# Side-chain changes in a nanobody against a cyanobacterial cyclic nucleotide-binding domain

A helical phenylalanine stands out in the site that this nanobody (VHH) covers on its target, a cyclic nucleotide-binding domain-containing protein from Cyanobacteriota. The site also includes the target's N-terminal helix and the loop after it. All structures and binding outcomes here are computer predictions, not measurements.

Target sequence: MNLLDTMRALASKGEVVTLRSGDVLFRSGEMGESMYGILEGTIRLTWTAKDGKEGHEDIKAGNVFGAGALVMDNHQRLGTATAAEDSRLIEMNREKFLFAMQEAPMFAVELLASVDERLRDIKLASS

Starting nanobody: DVQLVESGGGLVQPGGSLRLSCAASESIFGIDRLAWYRQGPGEQRELVAVIFDDLETFYADSVKGRFTISRDNAKNMVYLLMSNLRPEDTAVYYCNRLMARPWGQGTQVTVSS

The predicted pose of the binder on its target:
Amino acid sequence: MNLLDTMRALASKGEVVTLRSGDVLFRSGEMGESMYGILEGTIRLTWTAKDGKEGHEDIKAGNVFGAGALVMDNHQRLGTATAAEDSRLIEMNREKFLFAMQEAPMFAVELLASVDERLRDIKLASS
Amino acid sequence: DVQLVESGGGLVQPGGSLRLSCAASESIFGIDRLAWYRQGPGEQRELVAVIFDDLETFYADSVKGRFTISRDNAKNMVYLLMSNLRPEDTAVYYCNRLMARPWGQGTQVTVSS
């Protein structure tokens, strides 16, 4: 199972989130208790860096985001997530996240790989 | 709560096939997701396959293309057809509603020459 397949297998049928272009999923500083996988569309993450500069990352269908709120002690969203186009997402809460980490071991490996790839892409874009 | 009892395990040679059965004590008609798990010697239990009430299926990558989960709501049965078995498929296999506890006794599958 890849990341999205695991999230789909664990999701209740009501855990599909539909967003129209421009809809805000969550805002910087909010408490979060879910991560998301993108079935269709594109989510733009925006943030303000320590130097006051704005940054952004576009995350496309097939990818996941938002795990930071599940793993960081303060559970805070570091940036704002906005639909860059009409989008459909799978929501995974903390209970299901921990289950996947224990019972679907490749979920952890694939999540780490996804996070690392995004970090590399951000580093390359800022060079 | 519905009780689920596994059977059909056994000793099989590499490349062989087995069909595991999971009998429910009550109707499974309204159960959204049913799953097979396995736990190998000295290993953590892992999710192997999931089947939805609309018959959509998901498989662990290690078994995809070799294993088939199915459900028969009329007979209150869940099945796991295992083909092209490998020594690393050796495990106790468990059937349950997805994320549910407690676990049954499971059924042992041993793949060995």
């Amino acid at each position: 199972m890849n990341l999205l397949d695991t999230m789909r297998a664990l999701a209740s049928k009501g855990e599909v989130v539909t967003l129209r272009s421009g809809d805000v999923l969550f805002r910087s500083g909010e408490m979060g208790e879910s991560m998301y996988g993108i079935l269709e569309g594109t989510i733009r993450l925006t943030w303000t860096a320590k130097d006051g500069k704005e940054g952004h990352e576009d995350i496309k269908a097939g990818n996941v985001f938002g795990a930071g709120a599940l793993v960081m002690d303060n559970h805070q969203r570091l940036g704002t997530a906005t639909a860059a186009e009409d989008s459909r997402l799978i929501e995974m809460n903390r209970e299901k996240f921990l289950f996947a980490m224990q019972e679907a071991p490749m979920f952890a490996v694939e999540l780490l790989a996804s996070v690392d790839e995004r970090l590399r892409d951000i580093k390359l874009a800022s060079s | 709560d519905v009780q689920l009892v596994e059977s059909g395990g056994g000793l099989v040679q590499p490349g062989g096939s087995l069909r595991l059965s999971c009998a429910a004590s009550e109707s499974i008609f309204g159960i959204d997701r049913l799953a097979w798990y396995r736990q190998g010697p000295g290993e953590q239990r892992e999710l192997v396959a999931v089947i939805f009430d609309d018959l959509e299926t998901f498989y662990a990558d290690s078994v995809k293309g070799r294993f088939t989960i199915s459900r028969d709501n009329a007979k209150n049965m869940v099945y796991l057809l295992m083909s092209n078995l490998r020594p690393e498929d050796t495990a106790v296999y468990y059937c349950n509603r997805l994320m549910a506890r407690p676990w049954g006794q499971g059924t042992q599958v041993t793949v060995s020459s």

Numbering is sequential along each chain, not by an antibody scheme. Initially, binder Y37, L98 and M99 lie against that phenylalanine, target F99, while binder F52 and F58 cover the N-terminal helix. Each mutant is made from and compared with the best design so far, and its changes are kept only if it takes that place.

## D32Y+M99N

For the D32Y+M99N mutant, predicted affinity declines sharply. Beforehand, D32 in CDR1 grazes target K13, and M99 in CDR3 rests against target L10, E95, K96 and F99. The mutant cannot be placed reliably, so its contacts are unknown. A short, polar asparagine plausibly suits methionine's niche poorly, but either change could be responsible.

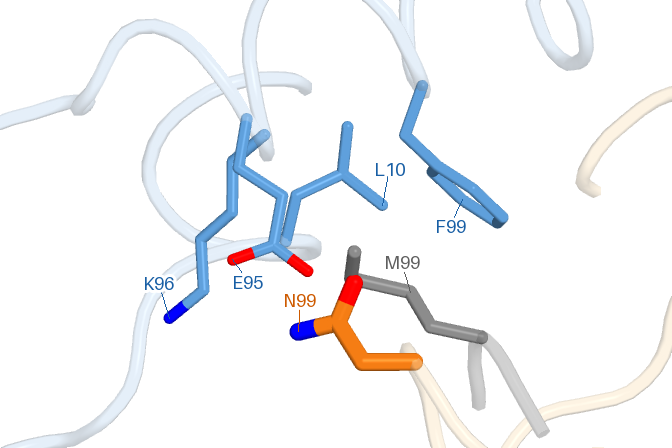
M99N near target L10, E95, K96 and F99, with the old side chain gray, the new one orange and target residues blue. Dashes in these pictures mark polar contacts in a single prediction; the discussion ignores those that don't recur across predictions.

## D53Y

D53Y merits attention because it greatly impairs predicted binding. The CDR2 aspartate only brushes target K13, and tyrosine finds no lasting contact. Losing a negative charge near the lysine may matter, though so faint a contact hardly explains the size of the drop.

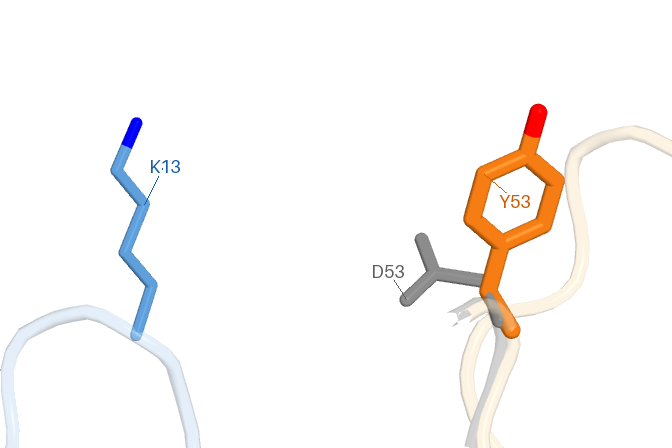
D53Y beside target K13.

## F58D+L98Y

With F58D+L98Y, the nanobody is expected to be a much looser partner. F58 in CDR2 originally covers target M1, D5, R8 and A9, and L98 in CDR3 meets target L10 and F99. No reliable pose emerges. Both changes bring polar groups into nonpolar packing, and their effects cannot be separated.

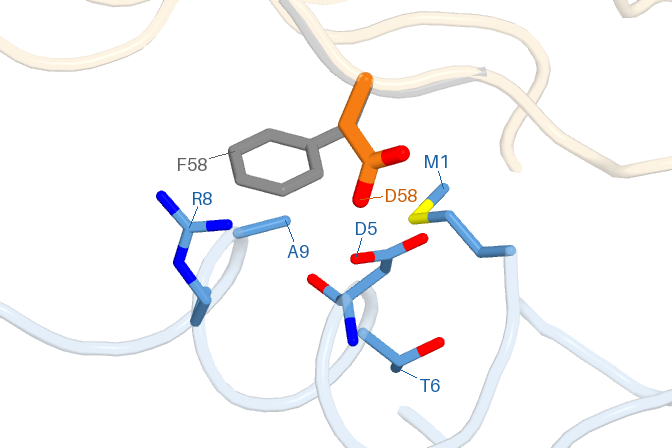
F58D overlaid on the earlier design's pose, with target M1, D5, T6, R8 and A9.

## D32E+F52R

D32E+F52R makes the nanobody bind better in the prediction, giving a new best design so far. Where D32 only grazes target K13, the longer glutamate lies against S12 and K13 and hydrogen-bonds to the K13 backbone. R52 trades phenylalanine's packing against target A9 for hydrogen bonds to the backbone of R8, A9 and A11. Binder V50 now meets A9, while binder R33 loses its bonds to A9 and A11, and R101 its salt bridge to target E103. Carbonyls exposed at a helix end welcome positive donors, which may help, although the changes share the credit.

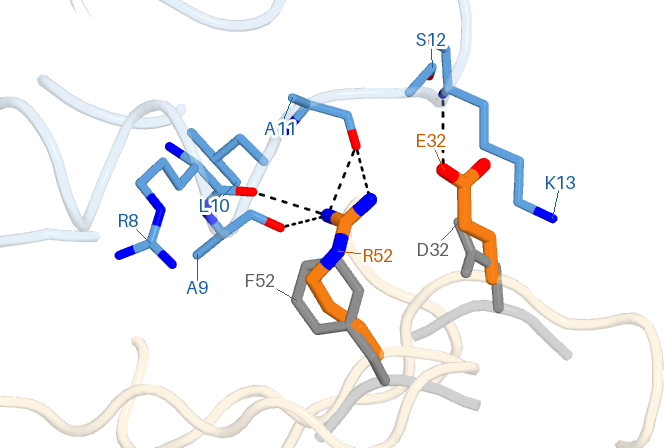
F52R and D32E along target R8 through K13.

## R33S+R52M

For R33S+R52M, computed affinity falls steeply. R33 in CDR1 gives up its packing and backbone hydrogen bond with target L10, and serine merely skims A9. M52 cannot reproduce arginine's hydrogen bonds and only brushes target R8 and A11. The helix end is left without a positive donor, a likely cost.

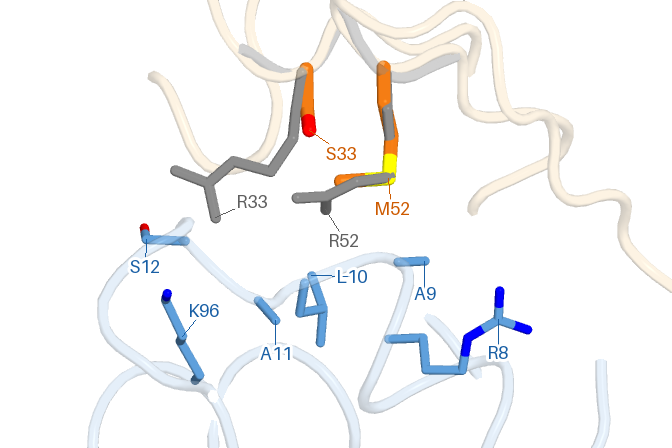
R33S and R52M with target R8 through S12 and K96.

## V50I+M99L

V50I+M99L is notable for a large loss of predicted binding. In CDR2, valine's snug contact with target A9 becomes isoleucine's glancing one with A9 and L10. Leucine at binder position 99 keeps target K96 and F99 but loses E95. Both changes preserve hydrophobicity, so shape is the probable problem at one or both positions.

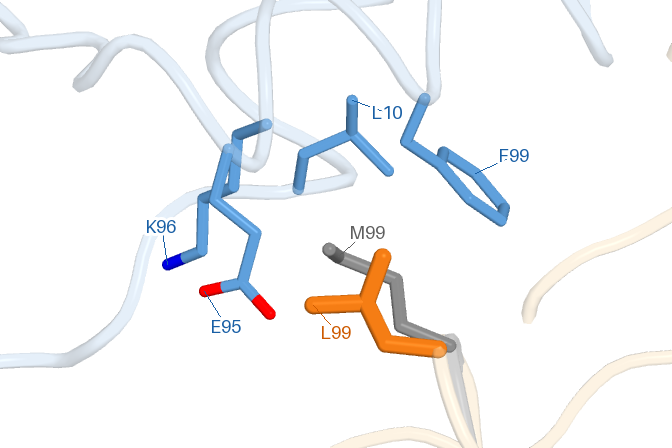
M99L with target L10, E95, K96 and F99.

## R33K+R52D

With R33K+R52D, the nanobody is predicted to be a tighter partner, and this becomes the best design so far. K33 takes over the hydrogen bonds from R52 to the backbone of target R8, A9 and A11, replacing R33's contacts with L10 and its proximity to the like-charged K96. D52 has no persistent target contact. Binder D54 gains a salt bridge to target K13, while F58 loses target D5. One well-placed positive group seems sufficient at the helix end, and less positive charge may suit this basic patch.

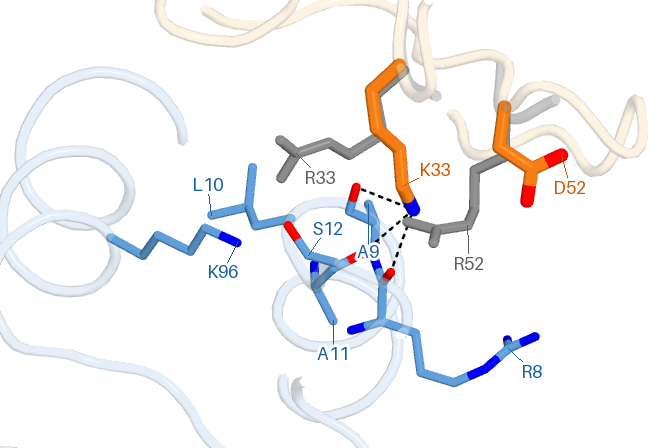
R33K and R52D with target R8 through S12 and K96.

## L98F

L98F makes the nanobody bind far worse in the model. Phenylalanine retains leucine's contacts with target L10 and F99 and adds K96. Elsewhere, binder V50 loses target A9, and binder Y59 loses its backbone hydrogen bond to target M1. The ring may be too bulky, shifting the rest of the interface.

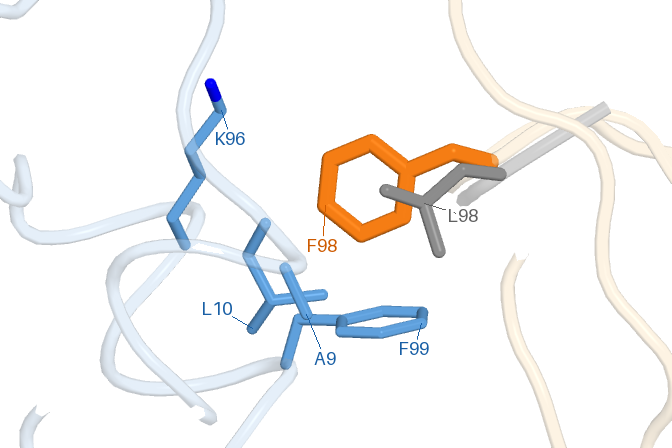
L98F with target A9, L10, K96 and F99.

## L98I

For L98I, predicted affinity improves, and the mutant becomes the best design so far. Isoleucine meets the same target residues, L10 and F99. Binder E32 gains packing against target K13, and K33 against A9, while Y59's backbone bond and D61's packing with target M1 disappear. Different branching at the same volume may seat CDR1 more closely.

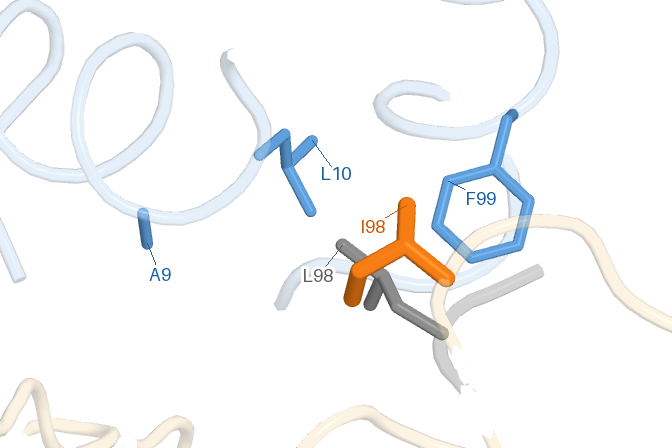
L98I with target A9, L10 and F99.

## E32R+Y59W

E32R+Y59W is of interest because it severely impairs modelled binding. R32 still touches target K13 but loses glutamate's backbone hydrogen bond and S12 contact. In CDR2, W59 makes a backbone bond to target M1, which Y59 only grazes. Binder K33 loses its A9 packing and A11 bond, and D53 its salt bridge to target K13. A positive charge beside that lysine is a plausible contributor.

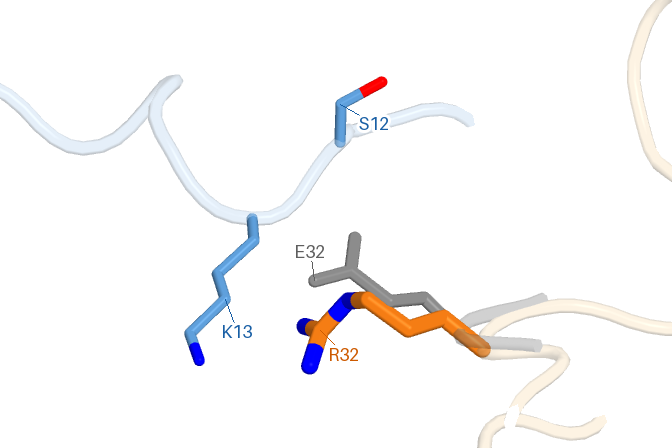
E32R beside target S12 and K13.

## E32L+Y59H

With E32L+Y59H, the nanobody is expected to be a looser partner. Leucine preserves the packing against target S12 and K13 but cannot accept the backbone hydrogen bond, and binder K33 loses its bond to target A11. H59, like tyrosine, only skims target M1. The contacts point toward position 32 without isolating it.

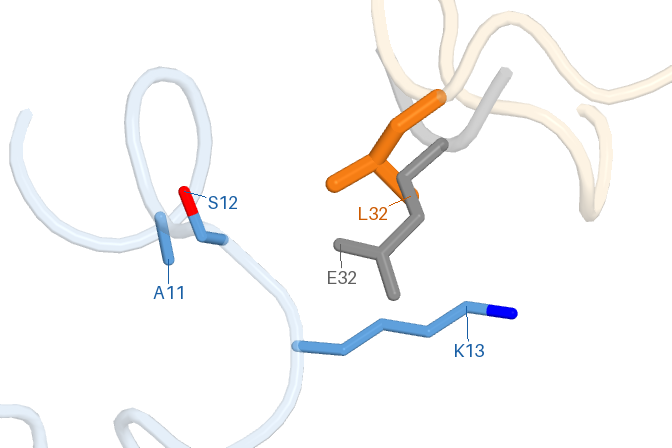
E32L with target A11, S12 and K13.

## K33T+Y59D

K33T+Y59D makes predicted binding much worse. Threonine only brushes target A9, abandoning lysine's hydrogen bonds to R8, A9 and A11, and binder E32 loses its K13 packing. D59 gains a backbone bond to target M1, which binder L47 also now touches. These gains apparently cannot replace a long donor at the helix end.

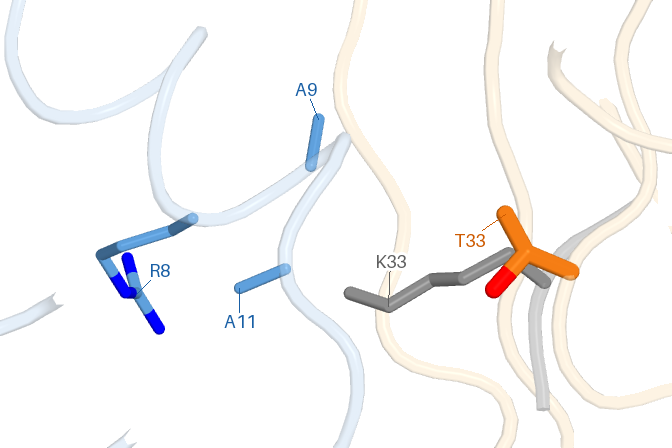
K33T with target R8, A9 and A11.

## E32L+E56Q

For E32L+E56Q, computed affinity drops heavily. L32 retains only packing against target K13. In CDR2, neutral Q56 forfeits glutamate's salt bridge to target R8 and holds no steady contact. Binder I98 loses target F99, although L47 and Y59 gain contacts with target M1. Removing acids from beside both basic residues probably contributes.

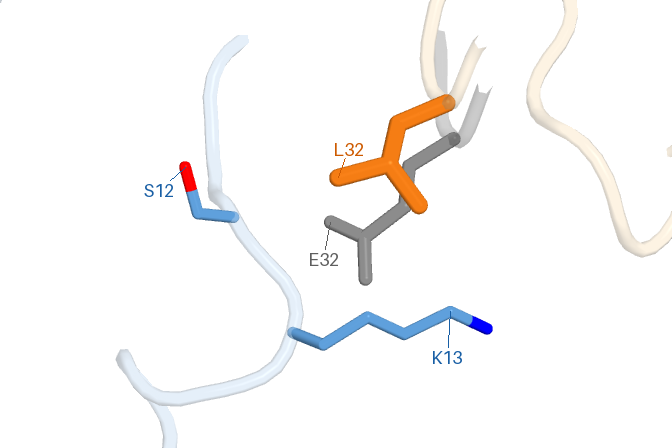
E32L beside target S12 and K13.

## E32Y

E32Y deserves a look because it impairs predicted binding. Tyrosine still lies against target S12 and K13, but the backbone hydrogen bond goes, as does binder I98's contact with target F99. This single change suggests that packing alone cannot replace glutamate's carboxylate.

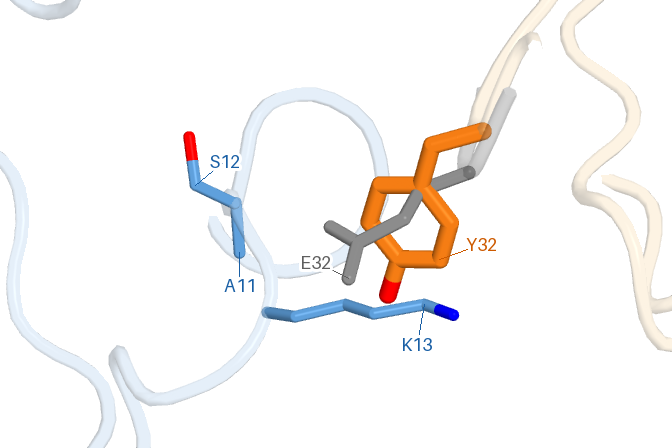
E32Y with target A11, S12 and K13.

## F58I

With F58I, the modelled nanobody is a far looser partner. Isoleucine touches target M1, R8 and A9, just as phenylalanine does, but other contacts shift. Binder K33 loses its A9 packing, Q44 replaces E46 against target P105, and L47 gains M1 but loses its backbone bond to target E103. Binder D61 also nears the like-charged target D5. The flat ring may set the nanobody's overall orientation.

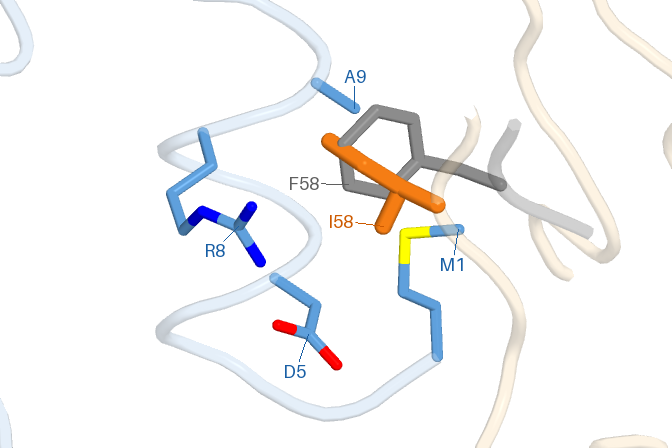
F58I with target M1, D5, R8 and A9.

## E32D+V50I

E32D+V50I makes computed binding far worse. The shorter aspartate only grazes target S12 and loses K13, suggesting that charge needs reach here. I50 maintains valine's contact with target A9, and binder L47 gains packing against target E103, but K33 loses its bond to the R8 backbone. Either change may contribute.

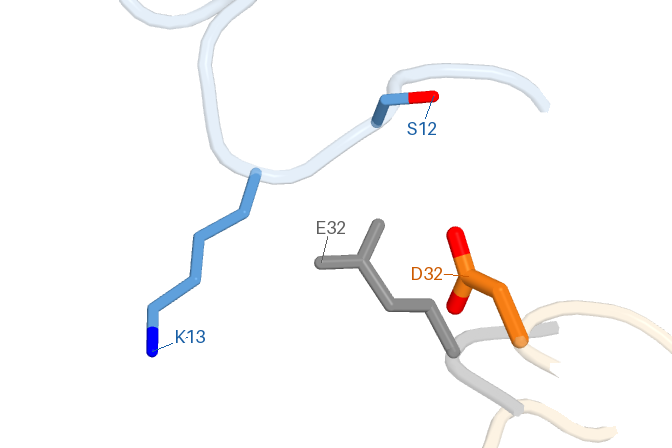
E32D beside target S12 and K13.

## E32S+F58E

For E32S+F58E, predicted affinity declines markedly. Serine keeps none of glutamate's contacts with target S12 and K13. E58 still touches target R8 and A9 but leaves M1 to binder L47 and D61. It forms a salt bridge to R8 as binder E56 loses its own, and both E58 and D61 sit near the acidic target D5. Binder I98 also loses target F99. The new salt bridge thus seems only an exchange, with added repulsion.

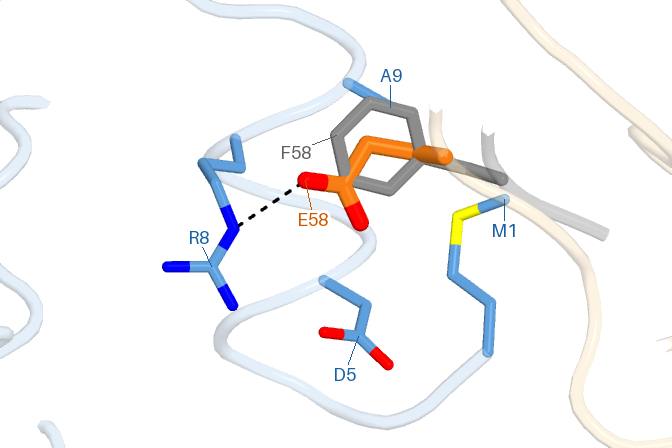
F58E with target M1, D5, R8 and A9.

## E56L+I98V

E56L+I98V is noteworthy because it weakens predicted binding. Leucine only skims target R8, without glutamate's salt bridge. Valine, smaller than isoleucine, loses target F99 and just brushes A9 and L10, while binder K33 loses its A9 packing. Lost charge pairing and an underfilled contact may both matter.

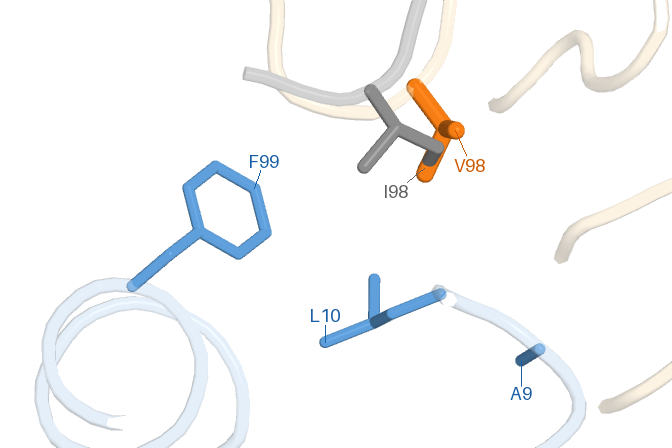
I98V with target A9, L10 and F99.

## What the target favors

The best design overall carries D32E+R33K+F52D+L98I relative to the start. It is predicted to bind far better, with a confidently modelled interface.

Final nanobody: DVQLVESGGGLVQPGGSLRLSCAASESIFGIEKLAWYRQGPGEQRELVAVIDDDLETFYADSVKGRFTISRDNAKNMVYLLMSNLRPEDTAVYYCNRIMARPWGQGTQVTVSS

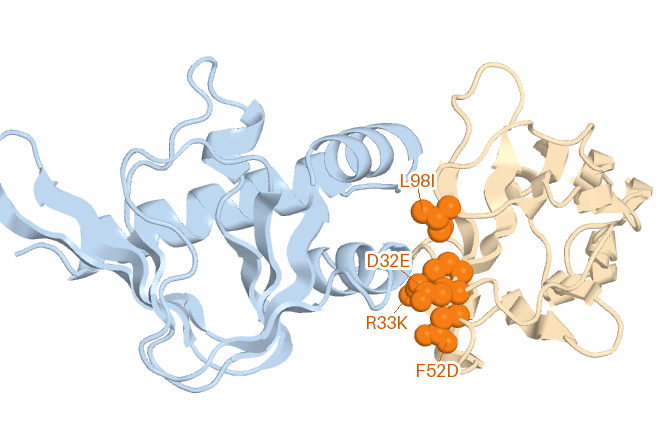
The final complex, with the target pale blue, the binder pale orange and side chains that differ from the start as orange spheres.

The predictions favor a long, positive hydrogen-bond donor at the end of the target's first helix, supplied by binder K33 to the backbone of R8, A9 and A11. With that lysine present, binder position 52 needs no direct contact. Acids are favored around it: binder E32 reaches the target K13 backbone, D53 and D54 pair with that lysine's side chain, and E56 pairs with target R8.

The nonpolar contacts appear sensitive to shape. The predictions favor binder F58 over target M1, R8 and A9, I98 against L10 and F99, and M99 along E95, K96 and F99. V50 against A9 also seems worth keeping, though it and M99 are changed only in combinations. Framework Y37, R45, E46 and L47, never varied, complete the interface at target F99, E103 and P105.

The predictions argue against stripping acids from around target R8 and K13, shortening binder residues 32 or 33, replacing the ring at 58, or placing an aromatic side chain at 98.